# Side-chain swaps in a minibinder against POP5

Target sequence: MVRLKHRYLLVNILYPSNGSVLVHAQDEEVNNFLRIHAPSPPKFDERSLVMLIRNSVSEMFGDYGVGKVSGSLKVVYFSAATSSAIIRVSREHVRLVWAALTFVTHLPKAFGTPCVIHVVRNSGTIRLAESEAIKRARDLVRRARASNQRDGLEQVLKNAVQAEERESATMSVDEELTSGDE

Starting binder sequence: HLDYIAISGNGYNIYLIPKSQADELVRELEKDGYTVYVEKPPEGMEDYSAIQAIDKNGNPLYLDEYLKRKEQ

The predicted pose of the binder on its target:
């Protein structure tokens, strides 16, 4: 089988519309990143993604297109936590699948969520696709951890400001007793 | 003490829980009426379990609040 070759598409499923939370200026880049790279909903899995792709191929290219890709199309990796997947398809038909991925605007009807599927990397080996997936997963988790720690710090600072305001109000009462030089 | 990472958005929360602590957490959540989904961890993070839970009313798990209630 020397000439039967596959391509491996590493993809991120992005959810731009769920990021309606206001972003602080100093954390704008991290908040936008985490907002867009939100986790995928429960019950959305590899099978759901395969069907989503097949339906998109059918819509764009008809039953003929589905027939072309069906023999080689497989989701070989999916993580709901990072909304990342690795999609295998024959080299001959990778362009059909790539176009179909770009055409997707929503998760399946049961979920209904608007989404964008971004092809991050087109690799000749699963090893290269997995290496990139690992790098990206580590980065996303690092940002999520930092965001969680920052939210905790913001609450501590907010509590300290409220305590200072109460102290200032108390000291203002004491200052009324200092009459002028009359 | 439970060291976890929360990944949130789109109305869902996924918690990366150290694998050594995940089974006990899942059992406690199920006992308290949650439907728990144990999902594949991100590539390269096999020391964790990816956990998503939904209560009987369809609300996602807020793990920090849950843990505070268990401490009483």

The target was ribonuclease P/MRP protein subunit POP5 from Dothideomycetes, and the binder was a 72-residue miniprotein. The site included a proline-rich loop (P39 to K43), a strand and loop (Y77 to T82), and a helix bearing E130, I134, V141 and R145.

At the start, binder I7, Y12, I14, Y37 and Q52 lay against the proline-rich loop. Binder K40, P42 and E43 covered the stretch from Y77 to T82, while I5, L16 and M45 gathered around target V141. Binder D3 formed a salt bridge with target R145.

All structures and binding changes described here were computed, and none was measured experimentally.

## Round 1: I5->M and L16->Y

Swapping I5->M and L16->Y together was predicted to be strongly deleterious. Both original residues, on the binder's first and second strands, had rested against target V141, and I5 also met R145. The variant could not be placed reliably. Longer or bulkier side chains may have crowded this patch, but the two effects could not be separated.

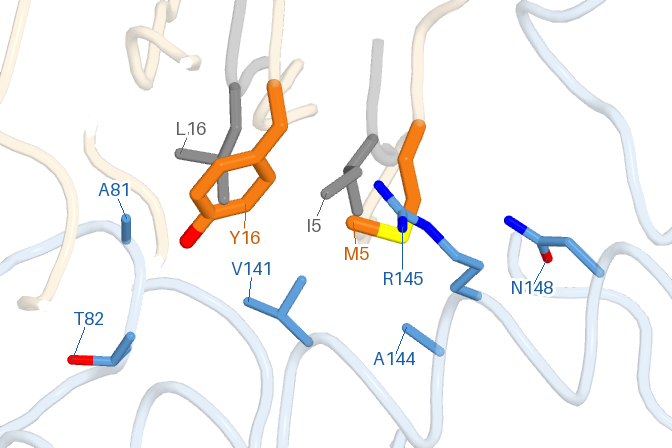
I5->M and L16->Y near target V141 and R145, with old side chains gray, new ones orange and target residues blue. The close-ups each come from a single predicted structure, whose polar contacts are dashed; the text follows the consensus of the predictions, so the two can differ.

## Round 2: E39->W and Y48->W

With E39->W and Y48->W, the design ranked far worse. On the binder's third and fourth strands, E39 had only grazed target P42 and A80, and Y48 had grazed R145. No dependable binding geometry emerged, and such faint original contacts did not reveal which tryptophan was the problem.

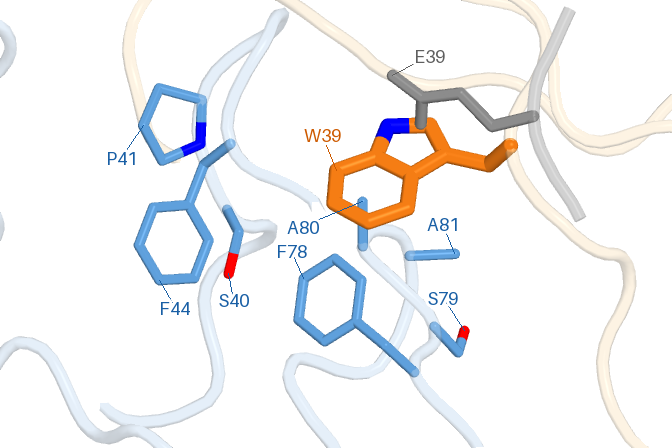
E39->W near target S79 and A80, with the variant laid onto the earlier design's pose.

## Round 3: D64->N

D64->N was predicted to be neutral. Neither side chain at this position in the binder's second helix made lasting contact with the target. The pose shifted and binder D3 lost its salt bridge to target R145, a first suggestion that the bridge was dispensable. The swap was not kept.

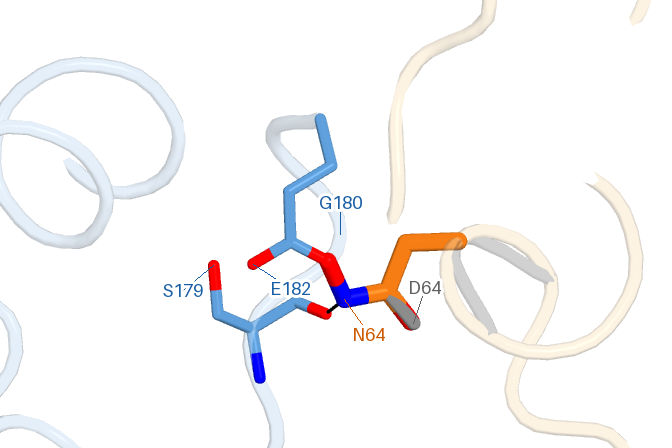
D64->N near target S179, G180 and E182, with the old binder laid onto the new pose.

## Round 4: I7->T and Y12->W

The predicted effect of I7->T with Y12->W was strongly negative. Binder I7, on the first strand, had contacted target P39, A81 and L140, while Y12, on the second, lay against P41 and P42. The variant's placement was uncertain. A hydroxyl in a nonpolar patch or an oversized ring against the prolines could each have been responsible.

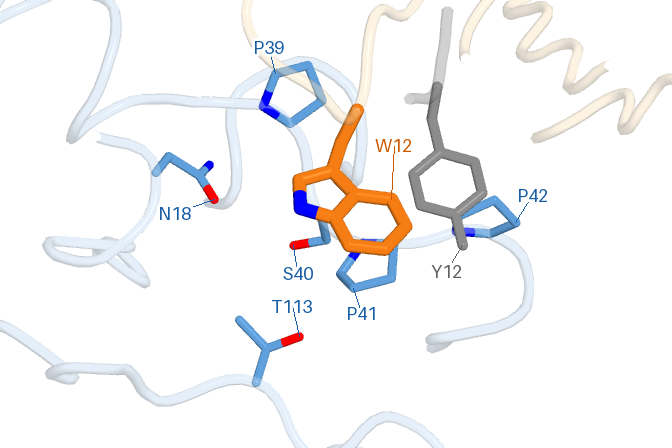
Y12->W beside target P39, P41 and P42.

## Round 5: I7->V

I7->V left the modelled interaction about as strong as before. The shorter valine still met target P39 but no longer reached A81 or L140, suggesting that those further contacts added little. The working design retained isoleucine.

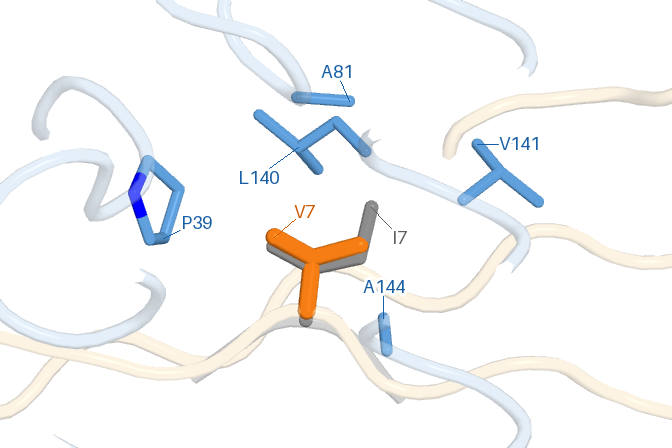
I7->V among target P39, A81 and L140.

## Round 6: M45->K

After M45->K, the modelled interaction became much weaker. This binder loop methionine had leaned on target V141, and the lysine variant found no convincing pose. A positive charge was probably a poor match for a hydrophobic spot with target R145 nearby.

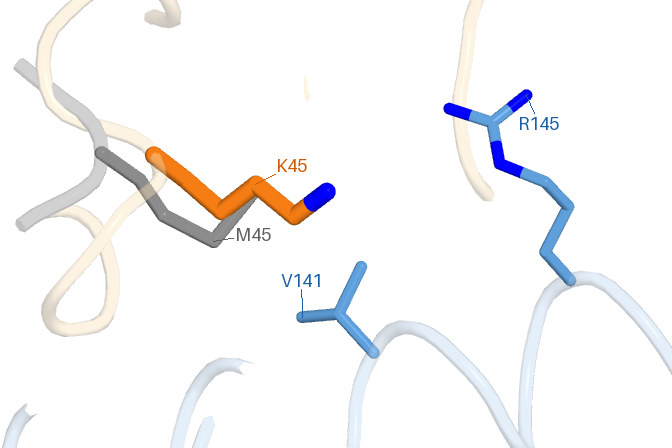
M45->K near target V141 and R145, with the variant laid onto the earlier design's pose.

## Round 7: Y12->F

Y12->F ranked about level with the working design. Phenylalanine lay against target P41 and P42 just as tyrosine had, so the hydroxyl appeared unnecessary for covering the proline rings. Tyrosine stayed.

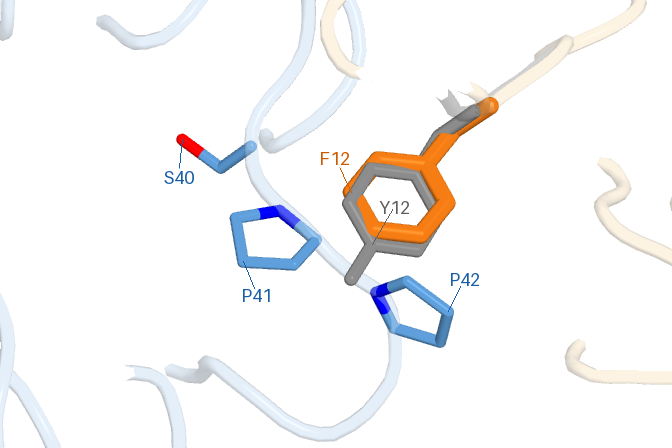
Y12->F beside target S40, P41 and P42.

## Round 8: Y37->D

Y37->D was predicted to be highly deleterious. The tyrosine, on the binder's third strand, had covered target P42 and K43, and its replacement left the complex poorly defined. Although aspartate could in principle pair with a lysine, the broad ring surface seemed to matter more here than opposite charge.

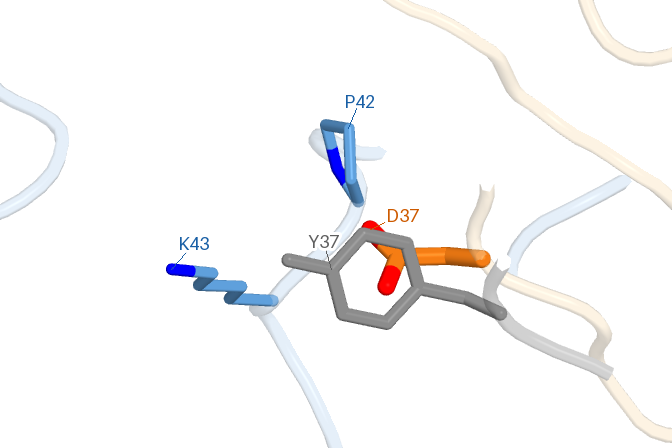
Y37->D next to target P42 and K43.

## Round 9: I7->V and P42->N

Combining I7->V with P42->N had a large negative predicted effect. Binder I7 had met target P39, A81 and L140, and binder P42, in a loop, had sat against A81 and T82. No reliable pose remained. Since I7->V alone had been neutral, P42->N was the likelier cause, perhaps by loosening the loop and replacing a nonpolar ring with an amide.

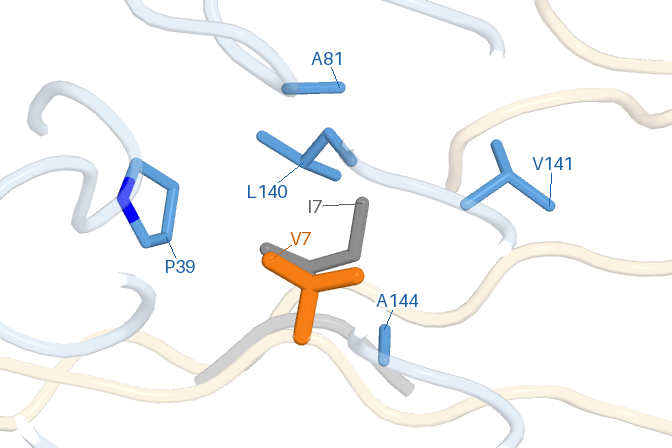
I7->V with target P39, A81 and L140.

## Round 10: G9->S

The G9->S variant ranked far worse. This glycine on the binder's first strand had only brushed target N18, A38 and P39, yet serine left the docking uncertain. Those light contacts did not explain the loss; tight space or a backbone shape requiring glycine might.

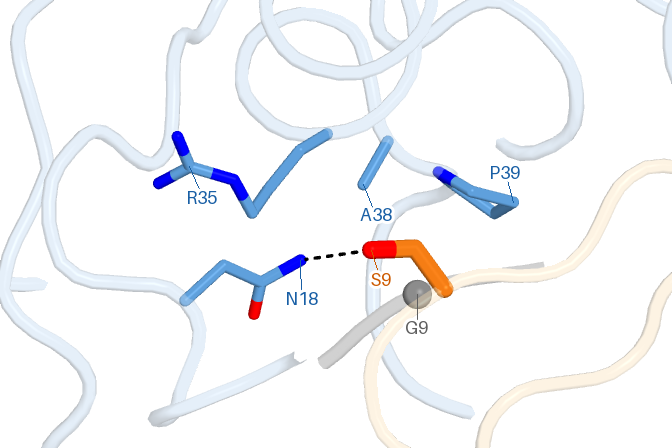
G9->S near target N18, A38 and P39.

## Round 11: G44->N

G44->N made the modelled interaction much weaker. Binder G44, in the loop between P42 and M45, had lightly touched target I134 and R138. The variant had no trustworthy placement. Having no side chain may have let the loop turn close to the target helix, though the contacts did not establish this.

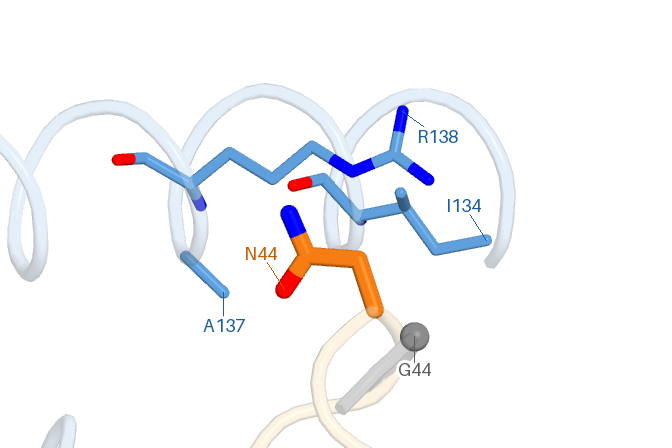
G44->N near target I134, A137 and R138, with the variant laid onto the earlier design's pose.

## Round 12: Y12->M

For Y12->M, the predicted effect was negligible. Methionine contacted target S40 and P41 instead of P41 and P42, and binder D3 again lost its salt bridge. Position 12 therefore seemed to accept a flexible hydrophobic chain as well as an aromatic ring. The swap was set aside.

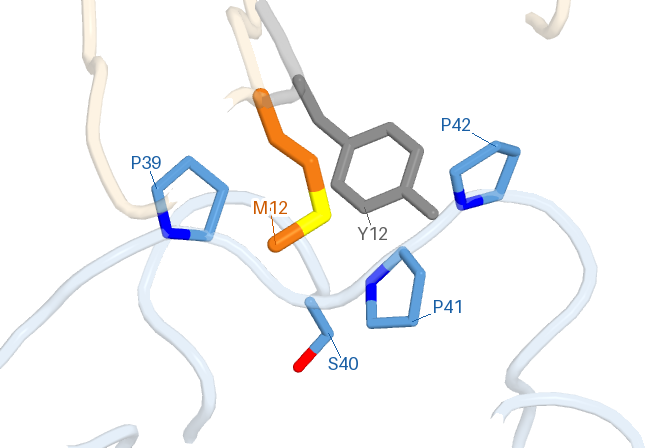
Y12->M along target P39 to P42.

## Round 13: K40->Y

K40->Y was predicted to be deleterious. The binder's loop lysine had lain against target Y77, whereas tyrosine made no stable target contact and the pose moved. Binder N10 gained a hydrogen bond to the target P39 backbone, and binder E39 gained one to S79. However, the contacts of I5 with target V141, I7 with A81 and D3 with R145 disappeared. The new polar contacts apparently did not compensate.

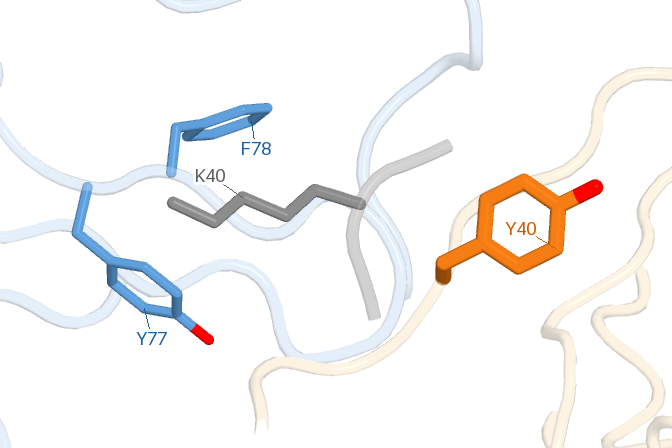
K40->Y near target Y77 and F78.

## Round 14: A6->L and E43->P

Together, A6->L and E43->P were predicted to be beneficial. On the binder's first strand, A6 had only skimmed target A144 and N148, while L6 made a backbone hydrogen bond to N148.

In the binder loop, E43 had contacted target Y77 and I134 and hydrogen-bonded to Y77 through its backbone, but sat near the like charge of E130. Proline removed that charge and nestled against Y77, A133, I134 and A137. Binder P41 took over the backbone bond to Y77, while the D3 salt bridge and the K40 contact with Y77 were lost.

Relief of repulsion and the new bond at position 6 were both plausible contributors, and neither swap was tested alone. Both entered the working design.

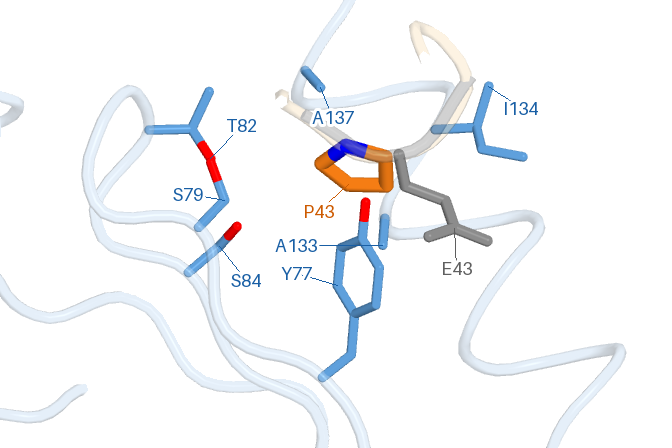
E43->P among target Y77, A133, I134 and A137.

## Round 15: P43->L

With P43->L, the modelled interaction got stronger again. Leucine contacted target Y77, E130 and I134, giving up proline's contacts with A133 and A137. Unlike proline, it had a backbone NH, and position 43 recovered its hydrogen bond to Y77 as binder P41 lost its own. Binder K40 returned to Y77, and N10 met target N18.

Leucine plausibly combined the advantages of its predecessors: glutamate's backbone bonding and proline's lack of charge. It was carried forward.

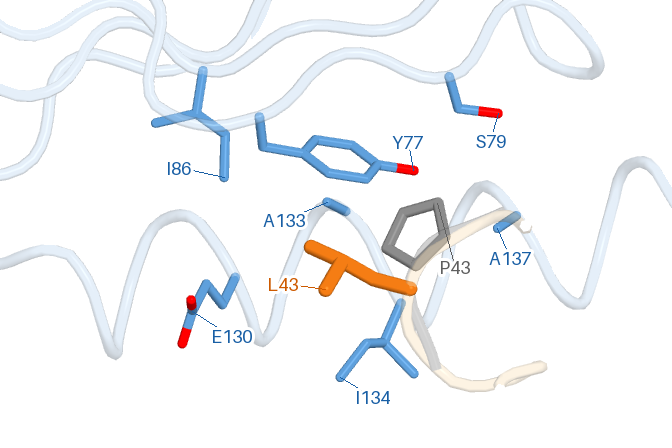
P43->L among target Y77, E130 and I134.

## Round 16: I14->A

I14->A ranked better than the working design. On the binder's second strand, isoleucine had contacted target P39, A80 and A81, and alanine kept P39 and A81. Binder I54 gained contact with target P42, while N10 lost its contacts with target Y15 and N18. The smaller side chain may have let the sheet settle more comfortably against the target loops. Alanine was kept.

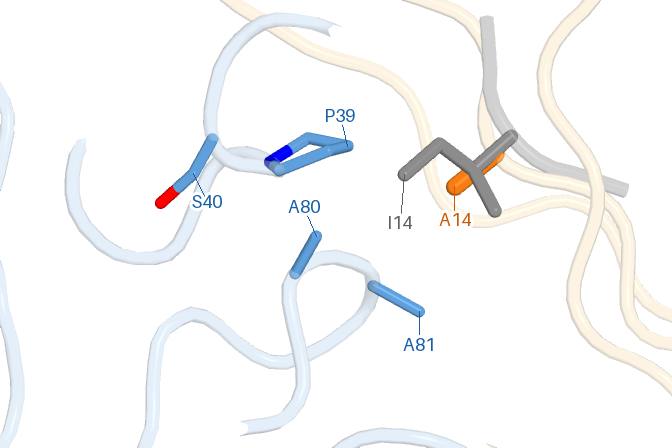
I14->A facing target P39, A80 and A81.

## Round 17: I5->V

I5->V was predicted to be neutral. Valine preserved the contacts with target V141 and R145, so the smaller branched side chain appeared sufficient. The D3 salt bridge returned and binder I7 lost touch with target P39. The working design kept I5.

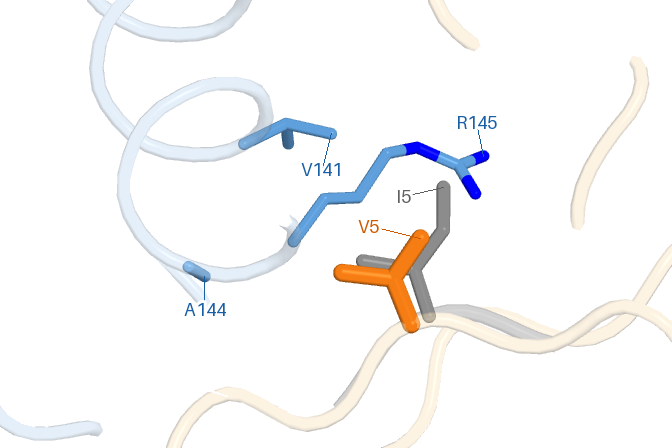
I5->V against target V141, A144 and R145.

## The final design and what POP5 wants

The best design came from round 16 and carried A6->L, I14->A and E43->L, the last by way of proline. It ranked far better than the start, with a confidently predicted interface.

Final binder sequence: HLDYILISGNGYNAYLIPKSQADELVRELEKDGYTVYVEKPPLGMEDYSAIQAIDKNGNPLYLDEYLKRKEQ

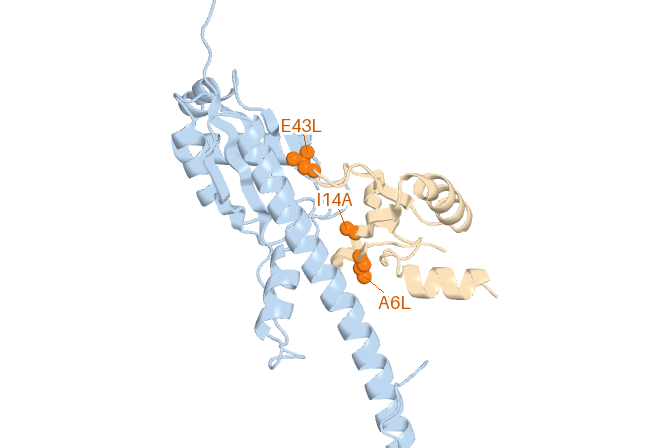
The final complex, with the target pale blue, the binder pale orange and side chains that differ from the start as orange spheres.

The predictions favored a largely nonpolar binder face. Against the target's proline-rich loop, they supported isoleucine or valine at binder position 7, tyrosine, phenylalanine or methionine at 12, a small alanine at 14, and tyrosine at 37. Binder I54 and Q52 also met target P42, and Q52 hydrogen-bonded to the S40 backbone.

Around target Y77 and T82, the favored binder loop kept K40, P42 and G44 and placed leucine at 43, uncharged beside E130 and able to make a backbone hydrogen bond to Y77. Target V141 suited M45 and either isoleucine or valine at position 5. L6 bonded to target N148 through its backbone, although its separate value remained unknown.

The predictions argued against charged replacements for Y37 or M45, serine at G9, asparagine at G44 and tyrosine at K40. Asparagine at P42 was suspect, as were the paired swaps that added bulky aromatics. The salt bridge from binder D3 to target R145 came and went without tracking predicted binding, so the results favored attention to nonpolar fit over preserving that bridge.